# A helical minibinder at the surface of a gamma-butyrobetaine hydroxylase-like domain

The surface covered by the binder is a patch of largely hydrophobic strand residues, bordered by loops with accessible backbone groups and by charged side chains. It belongs to a bacterial gamma-butyrobetaine hydroxylase-like N-terminal domain-containing protein. All structures and binding effects described here are computed predictions, not measurements.

Target sequence: MGISRPRPIEIKRLPELPGLRVAWSDGHVSLFEGRALRLACPCATCIEEWSGEPILDPSTVPERVSAEDIQLVGLYGIRIGWSDGHGTGIYTFERLRALCPCETCASGRPGAAGAQRSSS

Starting minibinder, 68 residues: SSMALVRKIVSEALEGAEPYYSKSKKEVYAVLNAFIEKYEDQLDQDMLHFILQRFHEAVEARIKAANQ

Modelled complex:
């Protein structure tokens, strides 16, 4: 029983960024830059299934790649259709949350900016 | 093996969803949710990823065929 269950309650495309805003059931909000999320695609053409090594060449991903289509996959993840034509990757909600770039989600790693609360 | 369980769950969910491919995508994924819940204590996040990936790919093909 190791599965954490934060779930999105709202997913909104942000065309200006471009990117994706996710509001989670635990009150957290994630802002994903489109290119960063596209580079993290977990499908078999982007990540070597056996080793986990990246296959996707970052130079093939446009700077302003954007999410054009978002489909829920059961209660457990989303499929994202990208403006570069890629659409085979399914992000589980746990993986999507683990990809959150915000300071709070990053603060538990080496190199974080300081204390967990409001540090200066 | 963990991939054998992944294949089993996907196969069973695809079969269980058969009445719904021409009718309701919501009902198709409700079947998947029920099978994932049934096996939940045997699943880790990698297995869940592969289940979702394979089920989604197969469902898209079956819905397309059913709507012709």
């Amino acid at each position: 029983m190791g599965i954490s269950r934060p779930r999105p309650i709202e997913i909104k495309r942000l065309p200006e960024l471009p990117g994706l805003r996710v509001a989670w059931s635990d009150g957290h909000v994630s802002l994903f830059e489109g290119r960063a999320l596209r580079l993290a695609c977990p499908c078999a053409t982007c990540i070597e299934e056996w080793s986990g090594e990246p296959i996707l060449d970052p130079s093939t991903v446009p700077e302003r790649v954007s999410a054009e289509d978002i489909q829920l996959v059961g209660l457990y993840g989303i499929r994202i259709g990208w403006s570069d034509g890629h659409g085979t990757g399914i992000y589980t909600f746990e993986r999507l949350r683990a990809l959150c770039p915000c300071e709070t989600c990053a603060s538990g790693r080496p190199g974080a900016a300081g204390a967990q609360r409001s540090s200066s | 093996s963990s991939m054998a369980l992944v294949r089993k769950i996907v196969s069973e969910a695809l079969e269980g969803a058969e009445p719904y491919y021409s009718k309701s995508k919501k009902e198709v994924y409700a079947v998947l949710n029920a099978f994932i819940e049934k096996y939940e204590d045997q699943l880790d996040q990698d297995m869940l990823h592969f289940i979702l990936q394979r089920f989604h790919e197969a469902v898209e093909a079956r819905i397309k065929a059913a709507n012709q």

The binder initially meets the target mainly through helices 2 and 3. Each round mutates the best design so far, called the template, and mutations are carried forward only where stated.

## The rim and the strand patch

Round 1 combines E40Q and E60L. Binder Glu40, in helix 2, forms a salt bridge with target Arg5, while Glu60, in helix 3, has no stable partner. Versus the template, the variant is probably the weaker binder. It cannot be placed reliably on the target. Loss of the charge pair may contribute, but neither mutation is tested alone.

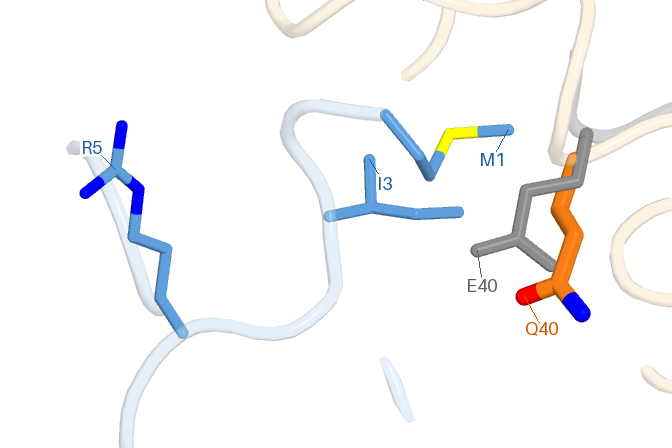
E40Q, with the old side chain in gray, the new one in orange, and target Met1, Ile3 and Arg5 in blue. The close-ups each come from a single predicted structure, whose polar contacts are dashed; the discussion ignores those that don't recur across predictions.

Round 2 makes L48F in helix 3, where the leucine rests against target Tyr76 and Thr92. The model estimates that binding is greatly diminished. No dependable bound arrangement emerges, perhaps because a rigid aromatic ring is too large for the space that leucine fills.

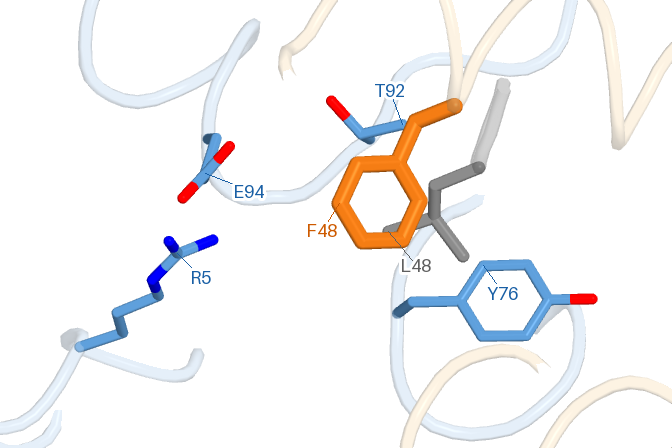
L48F beside target Arg5, Tyr76, Thr92 and Glu94.

Round 3 pairs E37M with E60N. Binder Glu37, in helix 2, only grazes target Tyr76, and binder Glu60 makes no lasting contact. In the prediction, the pair seems to hurt binding severely. The variant's placement is uncertain, and such sparse original contacts do not explain the loss.

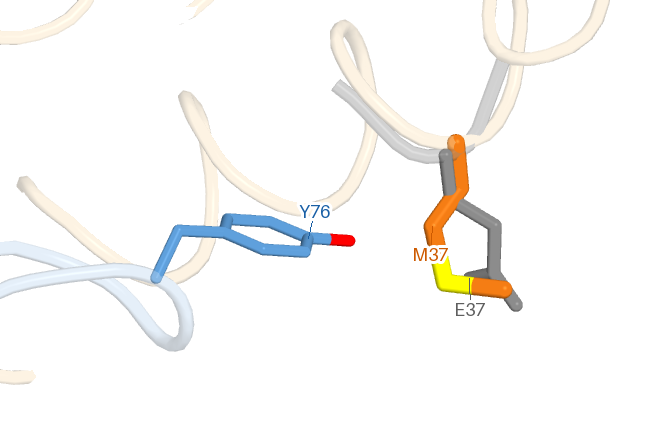
E37M beside target Tyr76.

Round 4 introduces D41E at a helix 2 aspartate with no regular target partner. One would expect the variant to bind about as tightly as the template. The longer side chain keeps its charge and just brushes target Met1, apparently too lightly to matter.

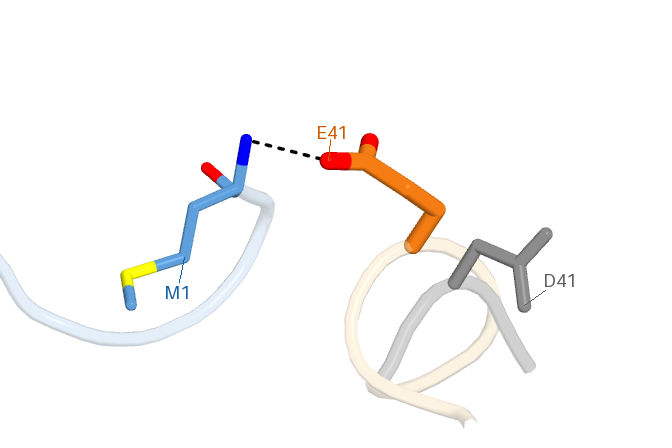
D41E beside target Met1.

Round 5 combines K25I and L52I. Binder Lys25, in helix 2, scarcely reaches target Gln71, whereas Leu52, in helix 3, sits against target Val73, Tyr76 and Ile90. Predicted recognition of the target is far poorer than in the template, and no clear binding mode appears. Isoleucine branches close to the backbone and may fit this patch badly, although K25I could share the responsibility.

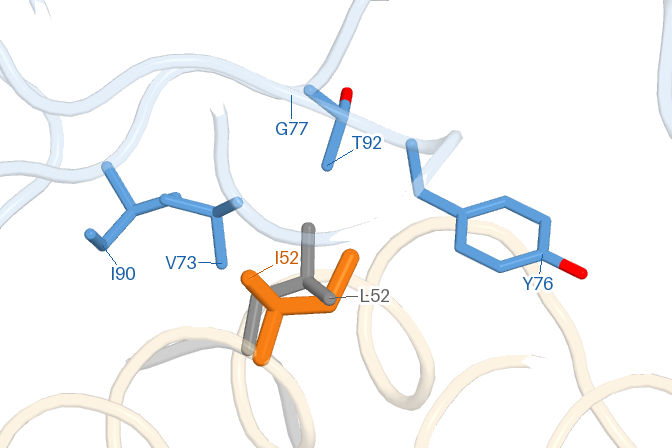
L52I, superimposed on the template's pose, with target Val73, Tyr76, Gly77, Ile90 and Thr92.

Round 6 makes E37I alone, replacing the glutamate that skims target Tyr76. The variant is predicted to be a weaker binder than the template. Its position is unresolved, so contacts offer no explanation. Both hydrophobic replacements at this site accompany losses, which may reflect a preference for a charged or polar residue.

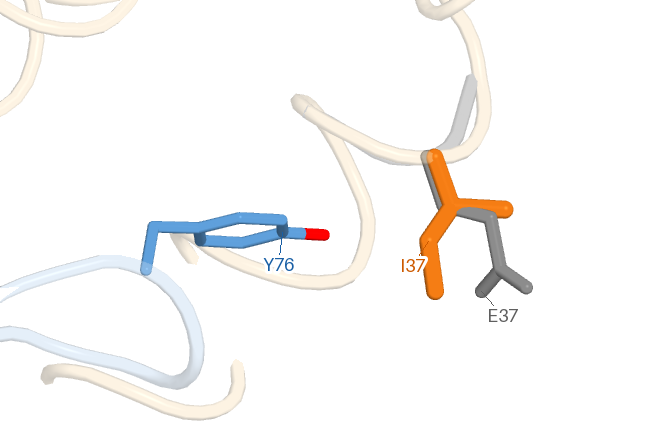
E37I, overlaid on the template's pose, beside target Tyr76.

## The polar contacts of helix 3 and the supporting helices

Round 7 introduces Q45E in helix 3. The glutamine hydrogen-bonds to target Thr92 and Glu94 and lies against the latter. The model estimates a large boost in binding. Binder Glu45 keeps the hydrogen bond to target Thr92, packs against Thr92, Glu94 and Arg95, and forms a salt bridge with Arg95. Adding a complementary charge with little change in shape probably accounts for the gain. This variant becomes the template.

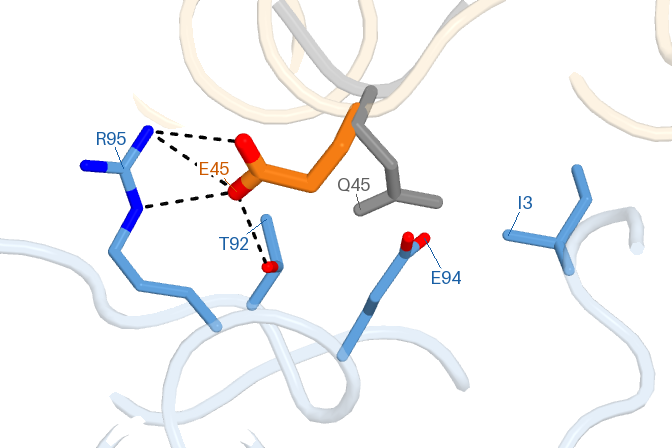
Q45E among target Ile3, Thr92, Glu94 and Arg95.

Round 8 makes Q53I in helix 3, where the glutamine hydrogen-bonds to the backbone of target Thr88 and Ile90 and leans on Ile90. As modelled, the mutation seems to hurt binding. Isoleucine still touches Ile90, but its side chain cannot form hydrogen bonds, which likely leaves target backbone groups without a partner.

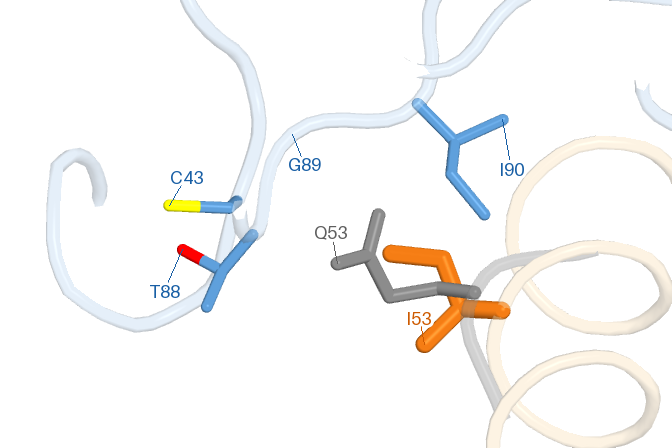
Q53I with target Cys43, Thr88, Gly89 and Ile90.

Round 9 combines L5F in helix 1 with F35Y in helix 2, neither original residue engaging the target consistently. The variant would be expected to bind about as tightly as the template. The replacements also make no steady contact, which presumably explains their tolerance.

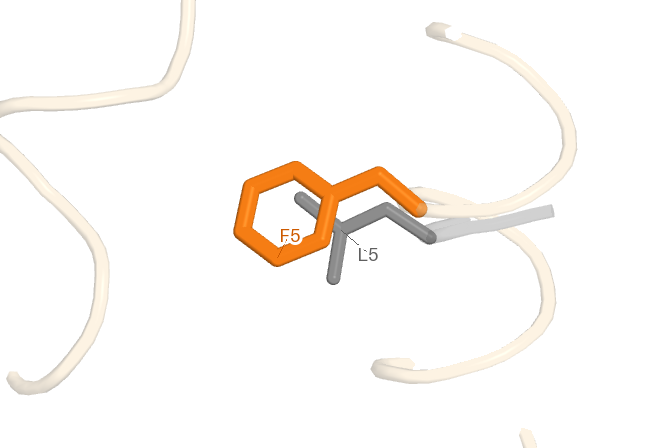
L5F, with no target residue near enough to draw.

Round 10 pairs F35Y with F50H. Binder Phe35 lies outside the interface, while Phe50, in helix 3, rests on target Glu49. Computed recognition is roughly equal to that of the template. Binder Tyr35 gains no partner, and His50 keeps the contact with target Glu49 and adds a hydrogen bond to it. Meanwhile, the template's salt bridge between binder Asp46 and target Arg95 disappears, so the changes may offset each other or each matter little.

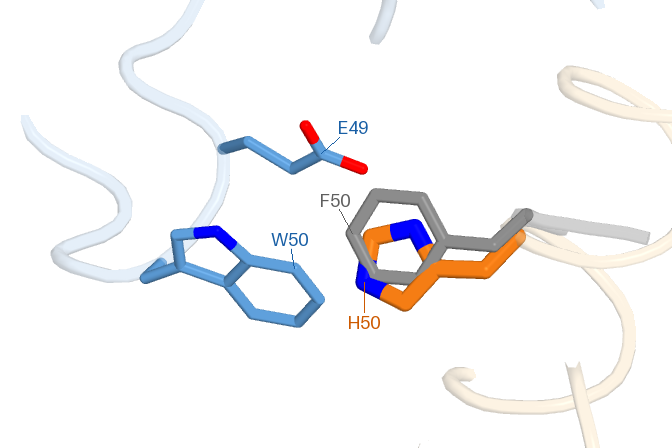
F50H beside target Glu49 and Trp50.

## The target's loops and neighbouring strands

Round 11 combines N33L and H56K. Binder Asn33, in helix 2, lies along target Gly74, Leu75 and Tyr76 and hydrogen-bonds to the Leu75 backbone. Binder His56, in helix 3, contacts target Arg79 and Ile90. Versus the template, this is predicted to be a much weaker binder, and it has no trustworthy pose. Leucine cannot supply the hydrogen bond, and lysine may be repelled by Arg79, but the two effects cannot be separated.

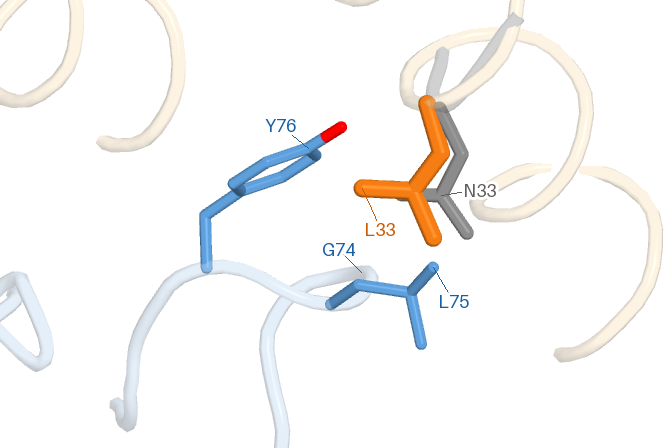
N33L, placed on the template's pose, with target Gly74, Leu75 and Tyr76.

Round 12 tests F50H alone, at the phenylalanine adjoining target Glu49. The model estimates essentially unchanged binding. Histidine touches Glu49, this time without a hydrogen bond. Binder Glu40 gains contact with target Gly2 and a hydrogen bond to the target's Ile3 backbone, while binder Asp46 again loses its salt bridge. Either ring thus appears adequate at position 50.

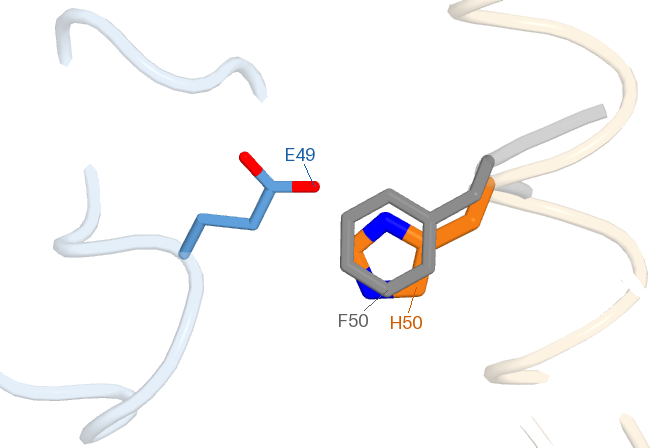
F50H beside target Glu49.

Round 13 isolates F35Y, where the phenylalanine has no persistent target contact. The mutation seems not to matter for predicted binding. Tyrosine likewise finds no partner, suggesting that its hydroxyl has no role at the interface.

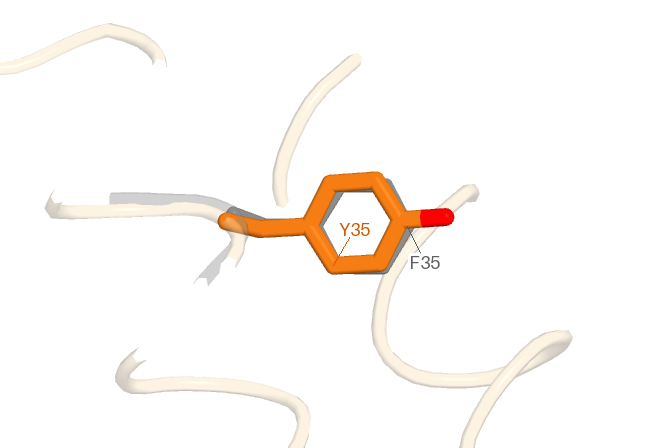
F35Y, with no target residue within drawing distance.

Round 14 combines Y29M and L52V. Binder Tyr29, in helix 2, covers target Val73 and Gly74, and binder Leu52 meets target Val73, Tyr76 and Ile90. One would expect this variant to bind far more weakly than the template. No convincing complex results. Both replacements are smaller and may loosen packing around Val73, though their individual shares are unknown.

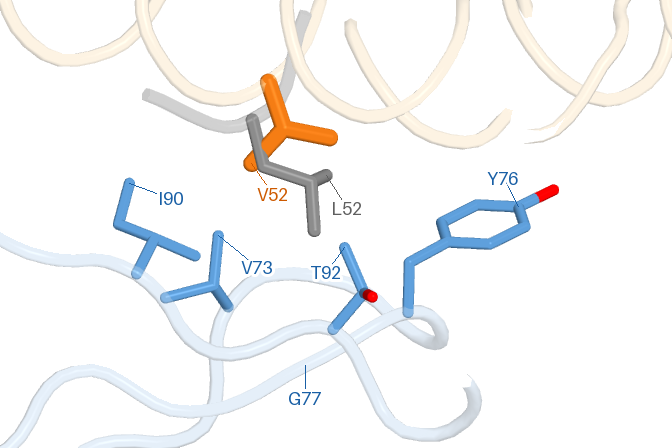
L52V with target Val73, Tyr76, Gly77, Ile90 and Thr92.

## The flanks and centre of the binding face

Round 15 makes D46N and V59A in helix 3. Binder Asp46 forms a salt bridge with target Arg95, while binder Val59 has no stable contact. Predicted recognition is improved over the template. Asn46 only brushes the arginine, and Ala59 remains uninvolved, so the contacts do not explain the gain and neither mutation can be credited alone. Both pass into the new template, alongside Q45E.

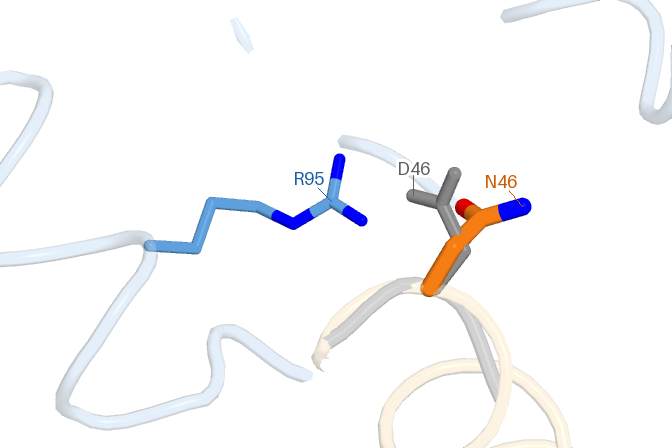
D46N beside target Arg95.

Round 16 introduces N33S, shortening the residue that spans target Gly74 to Tyr76 and hydrogen-bonds to the Leu75 backbone. Against the template, the modelled variant is probably much the weaker binder. Serine makes only glancing contact with this stretch, and the hydrogen bond is gone. Polarity alone appears insufficient without the reach of asparagine's amide.

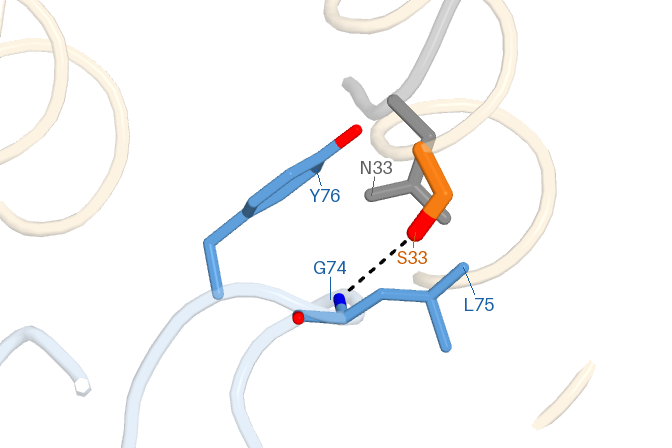
N33S with target Gly74, Leu75 and Tyr76.

Round 17 makes M3V in helix 1, where the template's methionine lies against target Trp50. The model estimates no appreciable change in binding. Valine preserves the contact, and binder Phe50 now also reaches the tryptophan, suggesting that this edge accommodates different hydrophobic shapes.

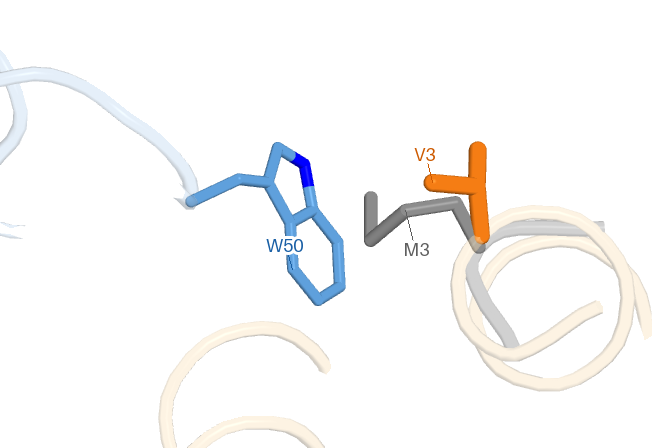
M3V beside target Trp50.

Round 18 pairs Y29Q with N33K. Binder Tyr29 contacts target Val73 and Gly74, while binder Asn33 lines target Gly74 to Tyr76 and bonds to the backbone there. The pair seems to hurt predicted binding greatly, leaving the bound geometry undefined. Loss of aromatic packing, a poorly fitting lysine, or both could be responsible.

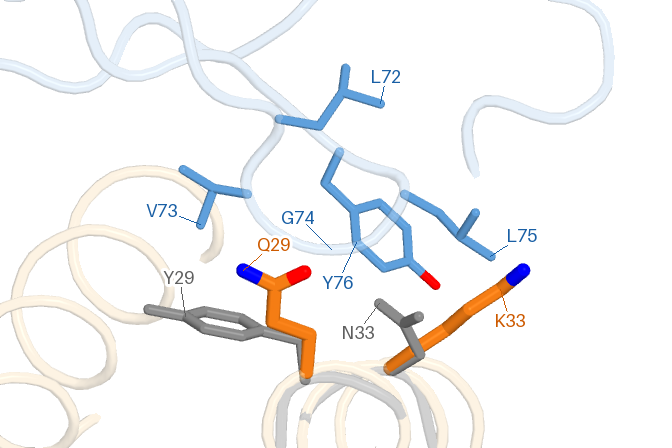
N33K and Y29Q, superimposed on the template's pose, with target Leu72, Val73, Gly74, Leu75 and Tyr76.

Round 19 combines M3A and L52A. Binder Met3 touches target Trp50, and binder Leu52 sits on target Val73, Tyr76 and Ile90. The variant is expected to bind much more weakly than the template, and it cannot be positioned with confidence. Alanine at position 52 plausibly leaves a gap over the hydrophobic patch, although M3A may contribute too.

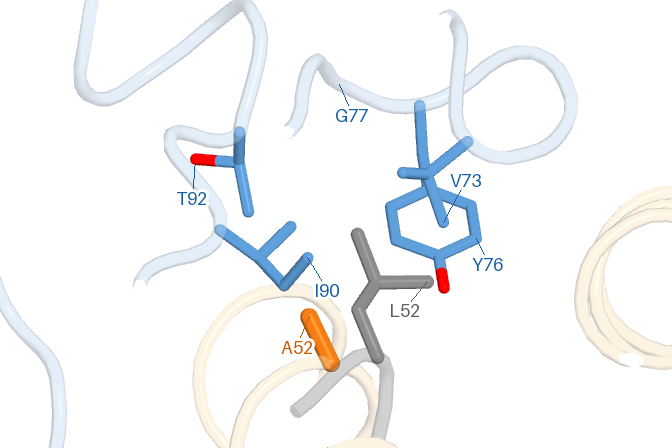
L52A with target Val73, Tyr76, Gly77, Ile90 and Thr92.

## The interface as a whole

The best design overall carries Q45E, D46N and V59A. Its interface is modelled with confidence, and it is predicted to bind far better than the starting design.

Final sequence: SSMALVRKIVSEALEGAEPYYSKSKKEVYAVLNAFIEKYEDQLDENMLHFILQRFHEAAEARIKAANQ

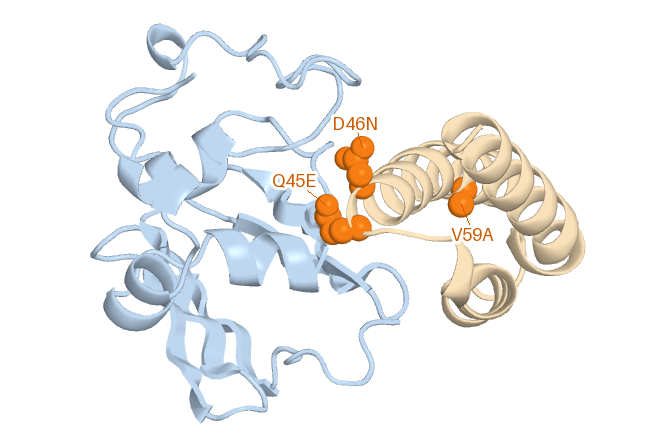
The final complex, with the target in pale blue, the binder in pale orange, and side chains that differ from the start as orange spheres.

The predictions favor a closely fitted hydrophobic centre, with binder Tyr29, Ile36, Leu48 and Leu52 covering the region around target Val73, Tyr76 and Ile90, and binder His56 beside target Arg79. Leucine is strongly preferred to phenylalanine at position 48. Every variant that replaces Leu52 or Tyr29 fares much worse, although each carries a second mutation.

Around this centre, the predictions favor amides that reach the target's backbone, at binder Asn33 and Gln53, and a glutamate at position 45 to pair with target Arg95. Asn46 and Ala59 in the binder are supported only as a pair. Binder positions 3, 5, 35, 41 and 50 tolerate the replacements tried, without evident benefit. The models argue against shortening Asn33, making position 37 or 53 hydrophobic, enlarging Leu48 to an aromatic ring, and, less conclusively, shrinking or reshaping Tyr29 and Leu52.